User: Which surface of the target does this minibinder cover? The target is a STAS/SEC14 domain-containing protein from Alphaproteobacteria.

Target: MPFKLDIFAPDRIVVGVARGDISATDLAAFVKEMIDAGVLHYRKIIDITSATSSMGQEELSAIAERLRSAPVLKPRGPLAIVADHKRGELARLFMSMTSDKRPVEVFRSIHEARRWLLESKLPF

Starting binder: SLNEELMEEQKKDVLFIFRRYGKSPESAAKVLAFLDRIKDMIRNSGEPERDLYNLLKNFIAANGIEVSDDFFDDLRDLVAEYVAEGRAKEAAAD

Structure prediction before any mutation:
Amino acid sequence: MPFKLDIFAPDRIVVGVARGDISATDLAAFVKEMIDAGVLHYRKIIDITSATSSMGQEELSAIAERLRSAPVLKPRGPLAIVADHKRGELARLFMSMTSDKRPVEVFRSIHEARRWLLESKLPF
Amino acid sequence: SLNEELMEEQKKDVLFIFRRYGKSPESAAKVLAFLDRIKDMIRNSGEPERDLYNLLKNFIAANGIEVSDDFFDDLRDLVAEYVAEGRAKEAAAD
């Protein structure tokens, strides 16, 4: 599976790295893994810098709908996408999956992504 | 402490960079141990980003870790961001 998922339960952060060609089946399996693990409310950093995809908008929209249909027990956590300029199209497609009520941003640096996630989660 | 928290985050993100480029966890461990050994030197350096670049580049080459320019640039930039953050937070705490 071209996605590697790490769950950091104490920090409530999910970190994912994609490498190689990402099929619609691969992405659907990754989404299912997050749903099954019960971490949709976690903060997420997904790095697609080393990934390519032949998926189109229809395939991504179908997966986004499955994500939107998942049970919502807690507010969904923000998503930080790490990508370079070469992955701009793929990053835009991932952002289009944000029809849900959660913040999504694209970063070139994992450090900036982590700061953004931590700053948006500071308690009162 | 603040420095310990930043080092733990840095370790996770360095492993992330190694995974991005398909490098072994063992190679990442060597680099992380090296970063820990030089942290005080870099903290006290008048040219921390230049010193980090030179020390890290030489260490990676000496340990036979295969690198591309992109891999090294991403690793250096990541570590430099954490060094800059740590120095800024230290200055604010004073």
């Amino acid at each position: 599976m071209p996605f590697k998922l790490d769950i950091f339960a104490p920090d409530r952060i999910v970190v994912g790295v994609a490498r190689g060609d990402i099929s619609a089946t691969d992405l659907a399996a990754f989404v299912k893994e997050m749903i099954d693990a019960g971490v949709l409310h976690y903060r997420k950093i997904i790095d697609i810098t080393s990934a390519t995809s032949s998926m189109g908008q229809e395939e991504l929209s179908a997966i986004a709908e499955r994500l939107r249909s998942a049970p919502v027990l807690k507010p969904r956590g923000p998503l930080a996408i790490v990508a370079d300029h070469k992955r701009g199209e793929l990053a835009r497609l991932f952002m289009s999956m944000t029809s849900d009520k959660r913040p999504v941003e694209v970063f070139r640096s994992i450090h900036e992504a982590r700061r953004w996630l931590l700053e948006s989660k500071l308690p009162f | 402490s603040l420095n310990e928290e930043l080092m733990e985050e840095q370790k996770k993100d360095v492993l992330f960079i190694f995974r991005r480029y398909g490098k072994s966890p063992e190679s990442a461990a060597k680099v992380l141990a090296f970063l820990d050994r030089i942290k005080d030197m870099i903290r006290n350096s008048g040219e921390p980003e230049r010193d980090l670049y030179n020390l890290l580049k030489n260490f990676i080459a000496a340990n036979g870790i295969e690198v591309s320019d992109d891999f090294f640039d991403d690793l250096r930039d990541l570590v430099a961001e954490y060094v800059a953050e740590g120095r800024a937070k230290e200055a604010a705490a004073d």

Expert: It covers several strands and the neighbouring loops and helices, where the target's hydrophobic Phe8, Val15, Val17 and Ile110 lie among charged residues such as Asp6, Asp47, Arg114 and Arg115. The 94-residue binder meets this surface with helices 1 and 4. All structures and mutation effects here are inferred from computation rather than measured. Each variant is compared with its parent, the best design so far.

User: Is the binder improved by arginine 19 to lysine with glutamate 85 to aspartate?

Expert: It appears not; predicted binding worsens. In the parent, Arg19 on helix 1 forms a salt bridge with target Asp6, and Glu85 on helix 4 forms one with target Arg115. Both mutations keep the charge but shorten the reach, which may matter, though the variant has no reliable pose to inspect.

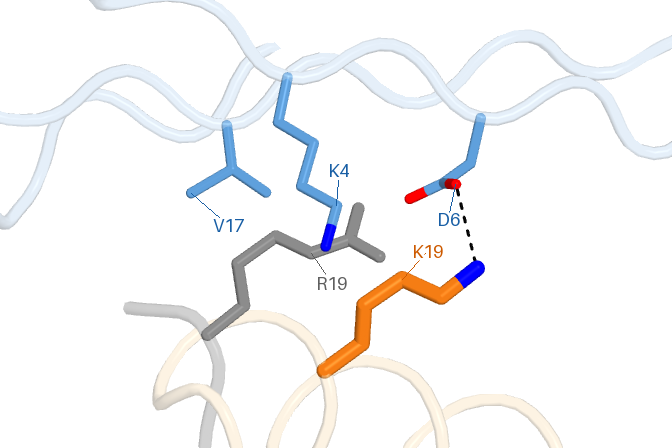
Arginine 19 to lysine, with the old side chain gray, the new one orange, and target Lys4, Asp6 and Val17 blue. In every panel, a dashed line is a polar contact in that particular model; only those that persist from model to model count as bonds in the text.

User: What's the effect of arginine 20 to histidine with glutamate 81 to lysine?

Expert: Negative, by prediction. The binder's Arg20, on helix 1, pairs with target Asp47, while its Glu81, on helix 4, hydrogen-bonds to target Ser109. The new contacts are uncertain, but a short, mostly neutral histidine is unlikely to keep that salt bridge.

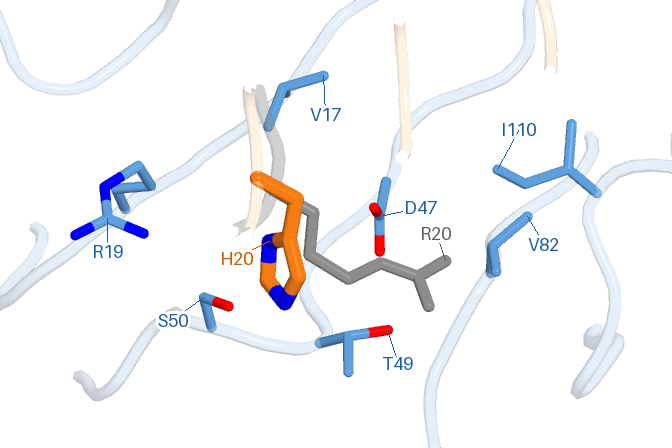
Arginine 20 to histidine, overlaid on the parent's pose near target Asp47, Thr49 and Ser50.

User: How would glutamate 9 to arginine with arginine 19 to valine change engagement with the target?

Expert: They weaken predicted engagement. Binder Glu9, on helix 1, pairs with target Arg115 and lies against target Arg114, so arginine there probably meets repulsion. Valine also cannot replace the salt bridge to target Asp6. No dependable pose emerges.

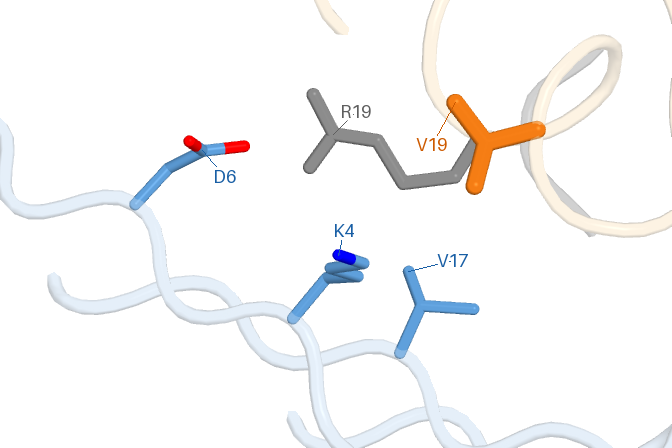
Arginine 19 to valine, set on the parent's pose beside target Lys4, Asp6 and Val17.

User: Is the binder worse or better than the parent after arginine 19 to histidine, arginine 20 to glutamine and glutamate 85 to glutamine?

Expert: It is predicted to bind worse. The parent's side chains pair with target Asp6, Asp47 and Arg115, respectively. Their largely neutral replacements presumably give up those attractions, although the variant's placement is unclear.

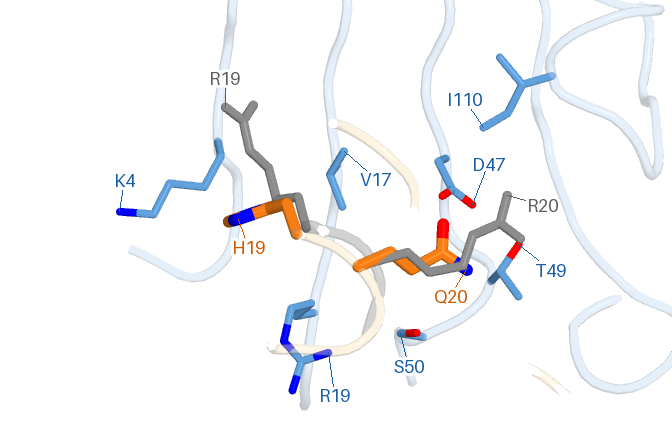
Arginine 20 to glutamine and arginine 19 to histidine, overlaid on the parent's pose near target Val17 and Asp47.

User: After glutamate 81 to tryptophan and tyrosine 82 to histidine, does it bind more or less avidly?

Expert: Less avidly, the prediction suggests. Both original helix 4 residues rest against target His111. Tryptophan may be too bulky to preserve the hydrogen bond to target Ser109, and histidine offers less packing surface than tyrosine, but no trustworthy pose confirms either idea.

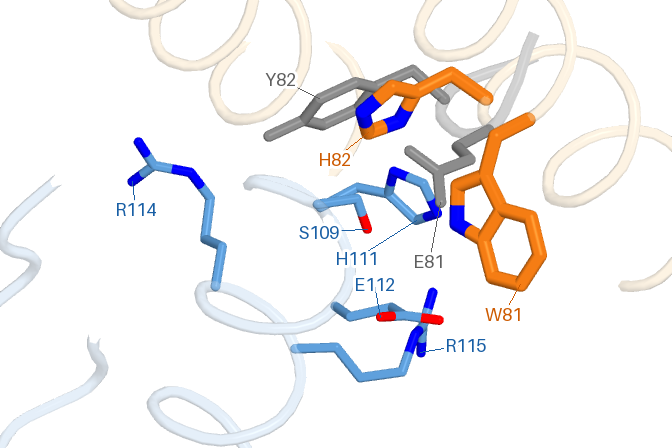
Glutamate 81 to tryptophan and tyrosine 82 to histidine, with target Ser109, His111 and Glu112.

User: Does proline 25 to aspartate with phenylalanine 72 to tyrosine tend to improve or spoil binding?

Expert: It improves predicted binding greatly, and this variant becomes the parent. Neither position 25 on helix 2 nor position 72 on helix 4 touches the target steadily, before or after. Binder Phe16 gains packing against target Asp6, but the contacts do not explain so large a gain.

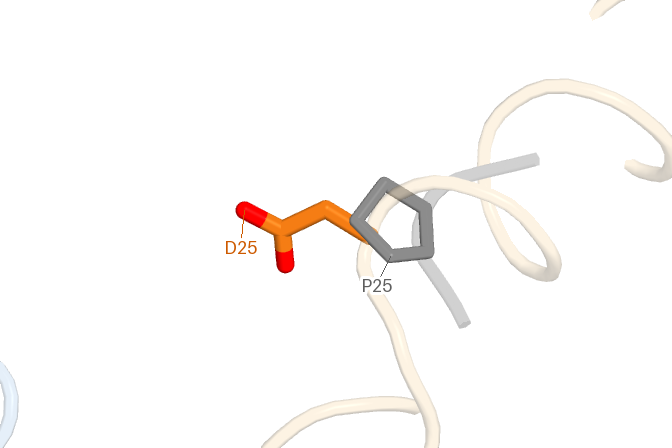
Proline 25 to aspartate, with no target residue close enough to draw.

User: Is the binder improved by arginine 19 to proline, arginine 20 to asparagine and glycine 22 to tryptophan?

Expert: It appears not; computed binding worsens sharply, leaving no clear pose. The arginines that pair with target Asp6 and Asp47 are gone, and proline may distort helix 1. The binder's loop residue Gly22, which only grazes target Arg19, also becomes much bulkier.

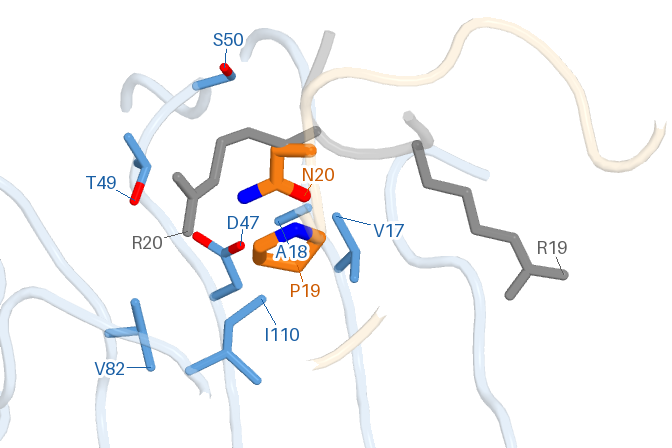
Arginine 20 to asparagine and arginine 19 to proline, placed on the parent's pose near target Val17 and Asp47.

User: What's the effect of arginine 20 to tyrosine, tyrosine 82 to threonine and glutamate 85 to aspartate?

Expert: Negative, and strongly so in the prediction. Tyrosine lacks the charge that suits target Asp47, while both helix 4 mutations shorten side chains that lean on target His111. Both helices may lose their hold, though the new contacts are unresolved.

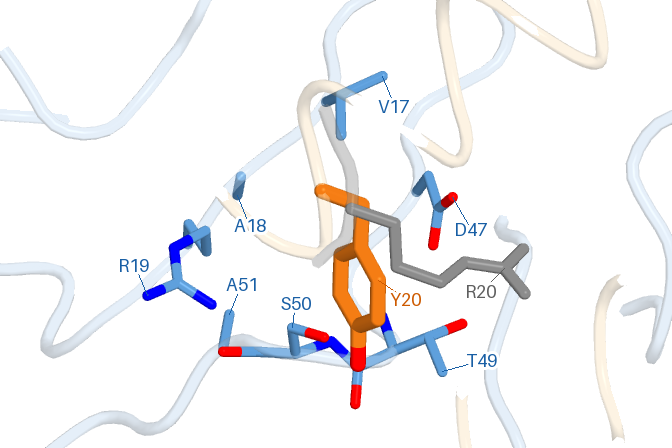
Arginine 20 to tyrosine, overlaid on the parent's pose beside target Asp47, Thr49 and Ser50.

User: How would asparagine 3 to leucine, glutamate 9 to aspartate and phenylalanine 16 to threonine change engagement?

Expert: They greatly strengthen predicted engagement, and all three helix 1 mutations pass into the new parent. Binder Phe16 lies against target Asp6, Phe8, Val15 and Val17, whereas Thr16 meets target Val15, Asp47 and Ile110. Binder Asp9 keeps the salt bridge to target Arg115 despite nearing the like charge of target Asp11, and position 3 makes no lasting contact either way.

The binder's Lys12 and Asp13 also gain packing against target Arg114, and its Arg20 against target Ile110. Smaller side chains may let the helix settle closer, but no single mutation can be credited.

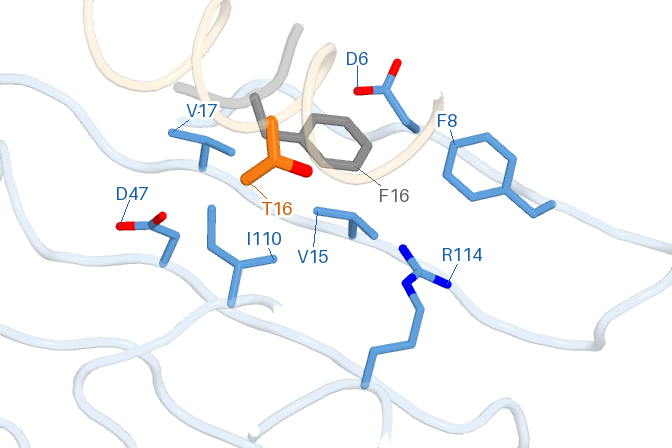
Phenylalanine 16 to threonine, among target Phe8, Val15, Val17, Asp47 and Ile110.

User: Is it a worse or better binder than this parent after arginine 19 to tryptophan and arginine 20 to methionine?

Expert: Far worse, as modelled, with no settled pose. Both replacements offer packing surface, but neither can form a salt bridge with target Asp6 or Asp47. Hydrophobic bulk seems a poor substitute for charge here.

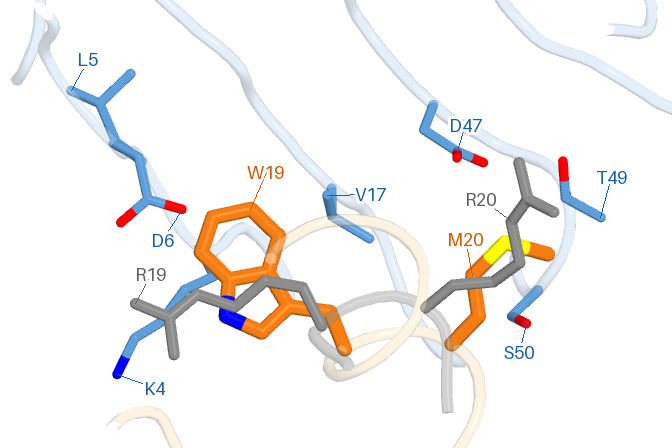
Arginine 20 to methionine and arginine 19 to tryptophan, set on the parent's pose near target Asp6, Val17 and Asp47.

User: After aspartate 25 to alanine and glutamate 85 to glycine, does it bind more or less avidly?

Expert: Much less avidly, by prediction. In the current parent, Asp25 reaches target Lys4 in a salt bridge, while Glu85 hydrogen-bonds to target His111 and pairs with target Arg115. The variant cannot be placed reliably, plausibly because both acids are gone, and glycine may also loosen helix 4.

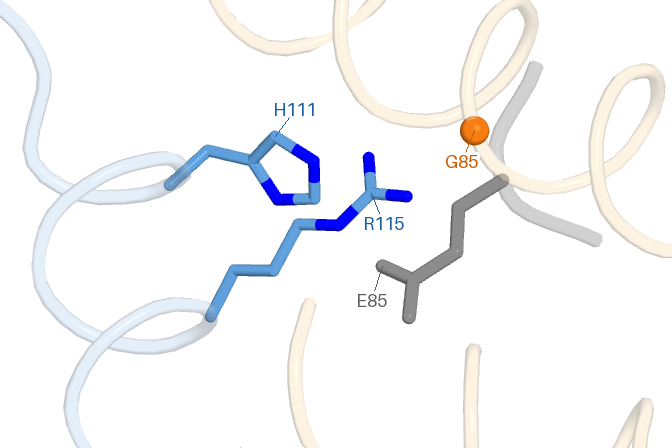
Glutamate 85 to glycine, beside target His111 and Arg115.

User: Does aspartate 13 to tyrosine with isoleucine 17 to leucine tend to improve or spoil binding?

Expert: It spoils predicted binding badly. On binder helix 1, Asp13 pairs with target Arg114 and packs against target Ile110, which binder Ile17 only brushes. Trading the salt bridge for a large ring seems the likelier cause, but the mutations are not separated and the new geometry is uncertain.

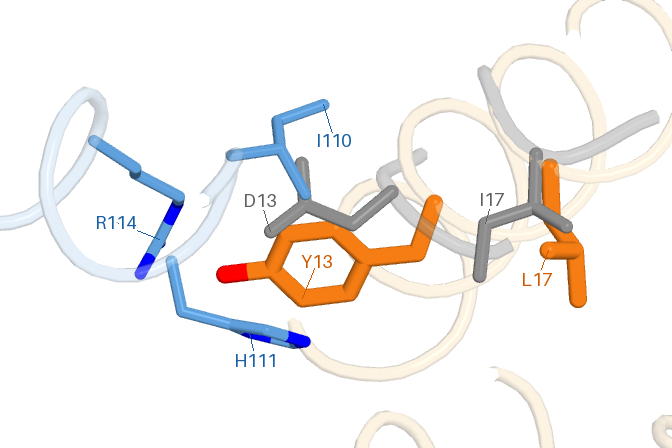
Aspartate 13 to tyrosine and isoleucine 17 to leucine, with target Ile110, His111 and Arg114.

User: Is the binder improved by glutamate 5 to glutamine, glutamate 49 to alanine and aspartate 94 to glutamine?

Expert: It appears not; predicted binding is about the same, so the parent stays. These positions, in helix 1, helix 3 and the tail, have no consistent target contact in either design, which probably makes their charges dispensable.

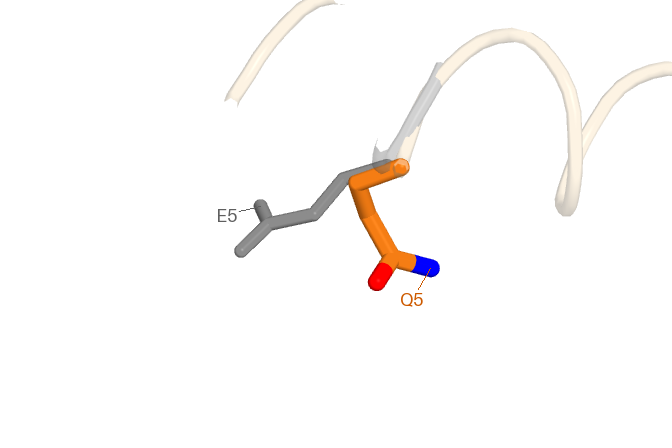
Glutamate 5 to glutamine, with no target residue near enough to show.

User: What's the effect of leucine 3 to asparagine with glutamate 85 to aspartate?

Expert: Neutral, as computed, and neither is carried forward. Binder position 3 still has no stable contact, and Asp85 keeps the hydrogen bond to target His111 and the salt bridge to target Arg115. The shorter acid seems adequate here, suggesting that earlier variants containing it suffer from their other mutations.

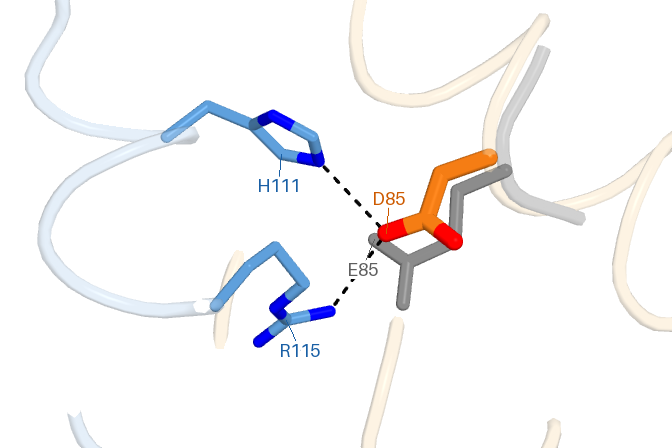
Glutamate 85 to aspartate, beside target His111 and Arg115.

User: How would aspartate 9 to glutamate, arginine 19 to valine and tyrosine 21 to threonine change engagement?

Expert: They greatly weaken modelled engagement, and the pose becomes doubtful. Glutamate at binder position 9 pairs with target Arg115 in earlier parents, and Tyr21 on helix 1 only skims target Arg19. Suspicion therefore falls on losing the binder's own Arg19 and its bridge to target Asp6, though the others may contribute.

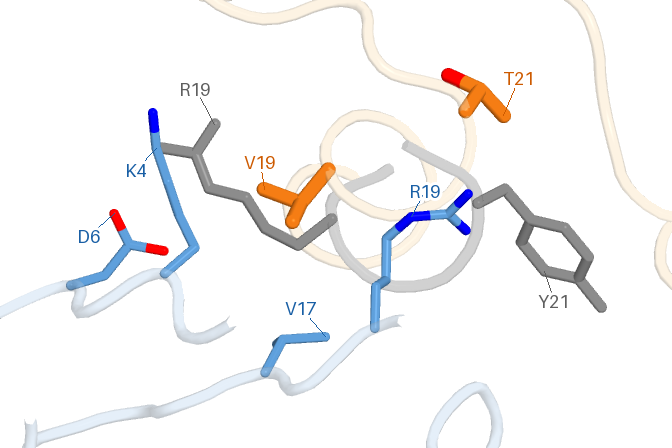
Arginine 19 to valine and tyrosine 21 to threonine, overlaid on the parent's pose near target Asp6, Val17 and Arg19.

User: Is it worse or better than the parent after tyrosine 21 to glutamine and glutamate 81 to histidine?

Expert: It is expected to bind far worse. Binder position 21 still grazes target Arg19. Binder His81 keeps the packing against target His111 but loses the hydrogen bond to target Ser109, and binder Arg20 loses contact with target Ile110. These losses may outweigh relief from the like charge of target Glu112.

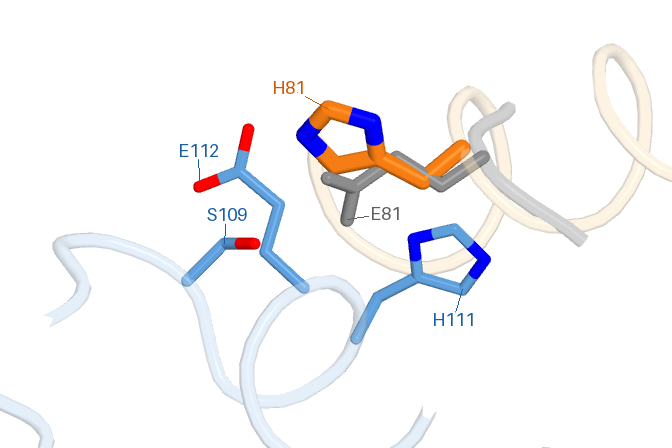
Glutamate 81 to histidine, with target Ser109, His111 and Glu112.

User: After aspartate 9 to tyrosine and tyrosine 82 to histidine, does it bind more or less avidly?

Expert: Far less avidly, the prediction indicates. Tyrosine cannot reproduce binder Asp9's salt bridge to target Arg115, and histidine may cover target His111 less well than binder Tyr82 does. The replacements' contacts cannot be assigned with confidence.

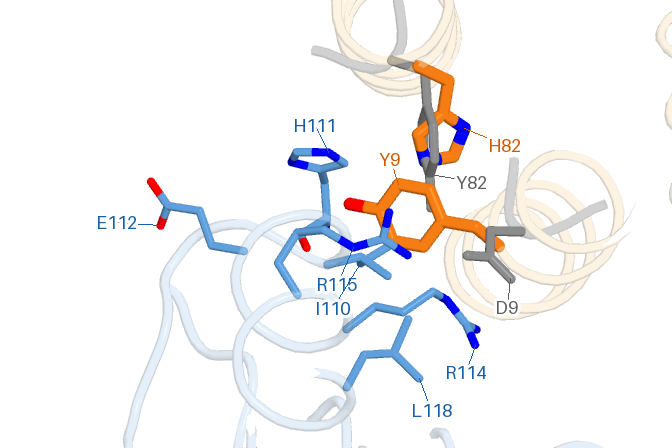
Aspartate 9 to tyrosine and tyrosine 82 to histidine, placed on the parent's pose near target His111, Arg114 and Arg115.

User: Does arginine 19 to glutamate with arginine 20 to serine tend to improve or spoil binding?

Expert: It spoils computed binding severely, and no convincing pose remains. Glutamate probably repels target Asp6 where arginine attracts it, and serine has neither the length nor the charge to pair with target Asp47.

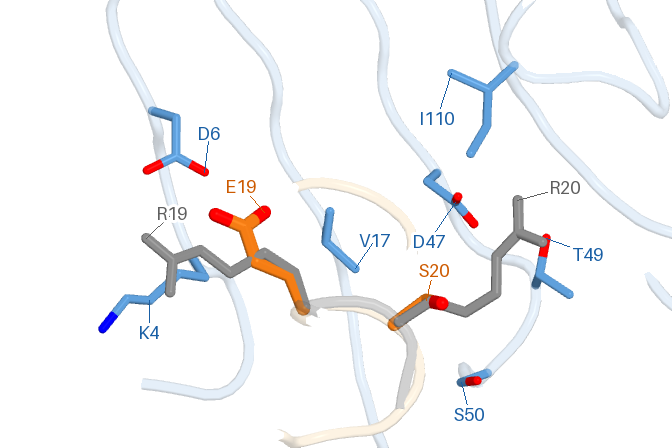
Arginine 20 to serine and arginine 19 to glutamate, set on the parent's pose near target Lys4, Asp6 and Asp47.

User: Is the binder improved by aspartate 9 to isoleucine, arginine 20 to valine and glutamate 85 to tyrosine?

Expert: It appears not; predicted binding falls steeply. The mutations remove both acidic partners of target Arg115 and the basic partner of target Asp47. Lost charge pairing is a reasonable explanation, though the variant's arrangement is uncertain.

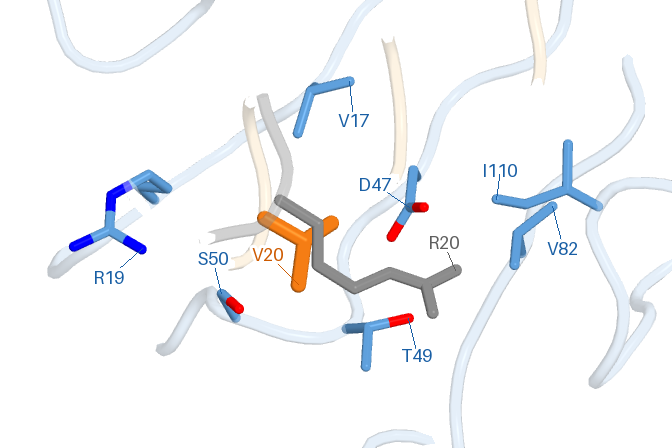
Arginine 20 to valine, overlaid on the parent's pose beside target Asp47, Thr49 and Ile110.

User: Which design ranks best overall?

Expert: The one combining asparagine 3 to leucine, glutamate 9 to aspartate, phenylalanine 16 to threonine, proline 25 to aspartate and phenylalanine 72 to tyrosine. It is predicted to bind far better than the start, with a confidently modelled interface.

Its sequence: SLLEELMEDQKKDVLTIFRRYGKSDESAAKVLAFLDRIKDMIRNSGEPERDLYNLLKNFIAANGIEVSDDFYDDLRDLVAEYVAEGRAKEAAAD

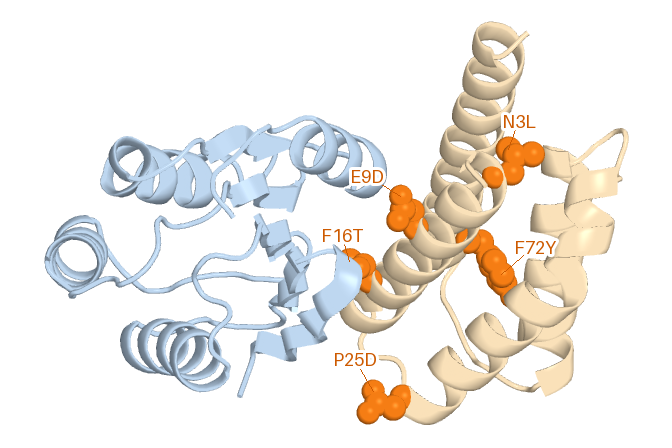
The whole final complex, with the target pale blue, the binder pale orange and side chains that differ from the start as orange spheres.

User: What does this target want from a binder?

Expert: The predictions favor matched charges around a small packing residue. On binder helix 1, that means acids at 9 and 13 for target Arg115 and Arg114, lysine at 12 for target Asp11, and arginines at 19 and 20 for target Asp6 and Asp47. Between them, binder Thr16 fits against target Val15 and Ile110, though its benefit is seen only alongside other mutations.

On helix 2, the binder's Asp25 supplies a partner for target Lys4. On helix 4, the favored residues are Glu81 for target Ser109, Tyr82 against target His111, and either acid at 85 for target His111 and Arg115.

Since every variant combines mutations, individual preferences remain inferences. Still, all variants that replace binder Arg19 or Arg20 fare worse, and the predictions favor avoiding neutral, oppositely charged or bulky hydrophobic replacements for the binder's salt-bridging side chains.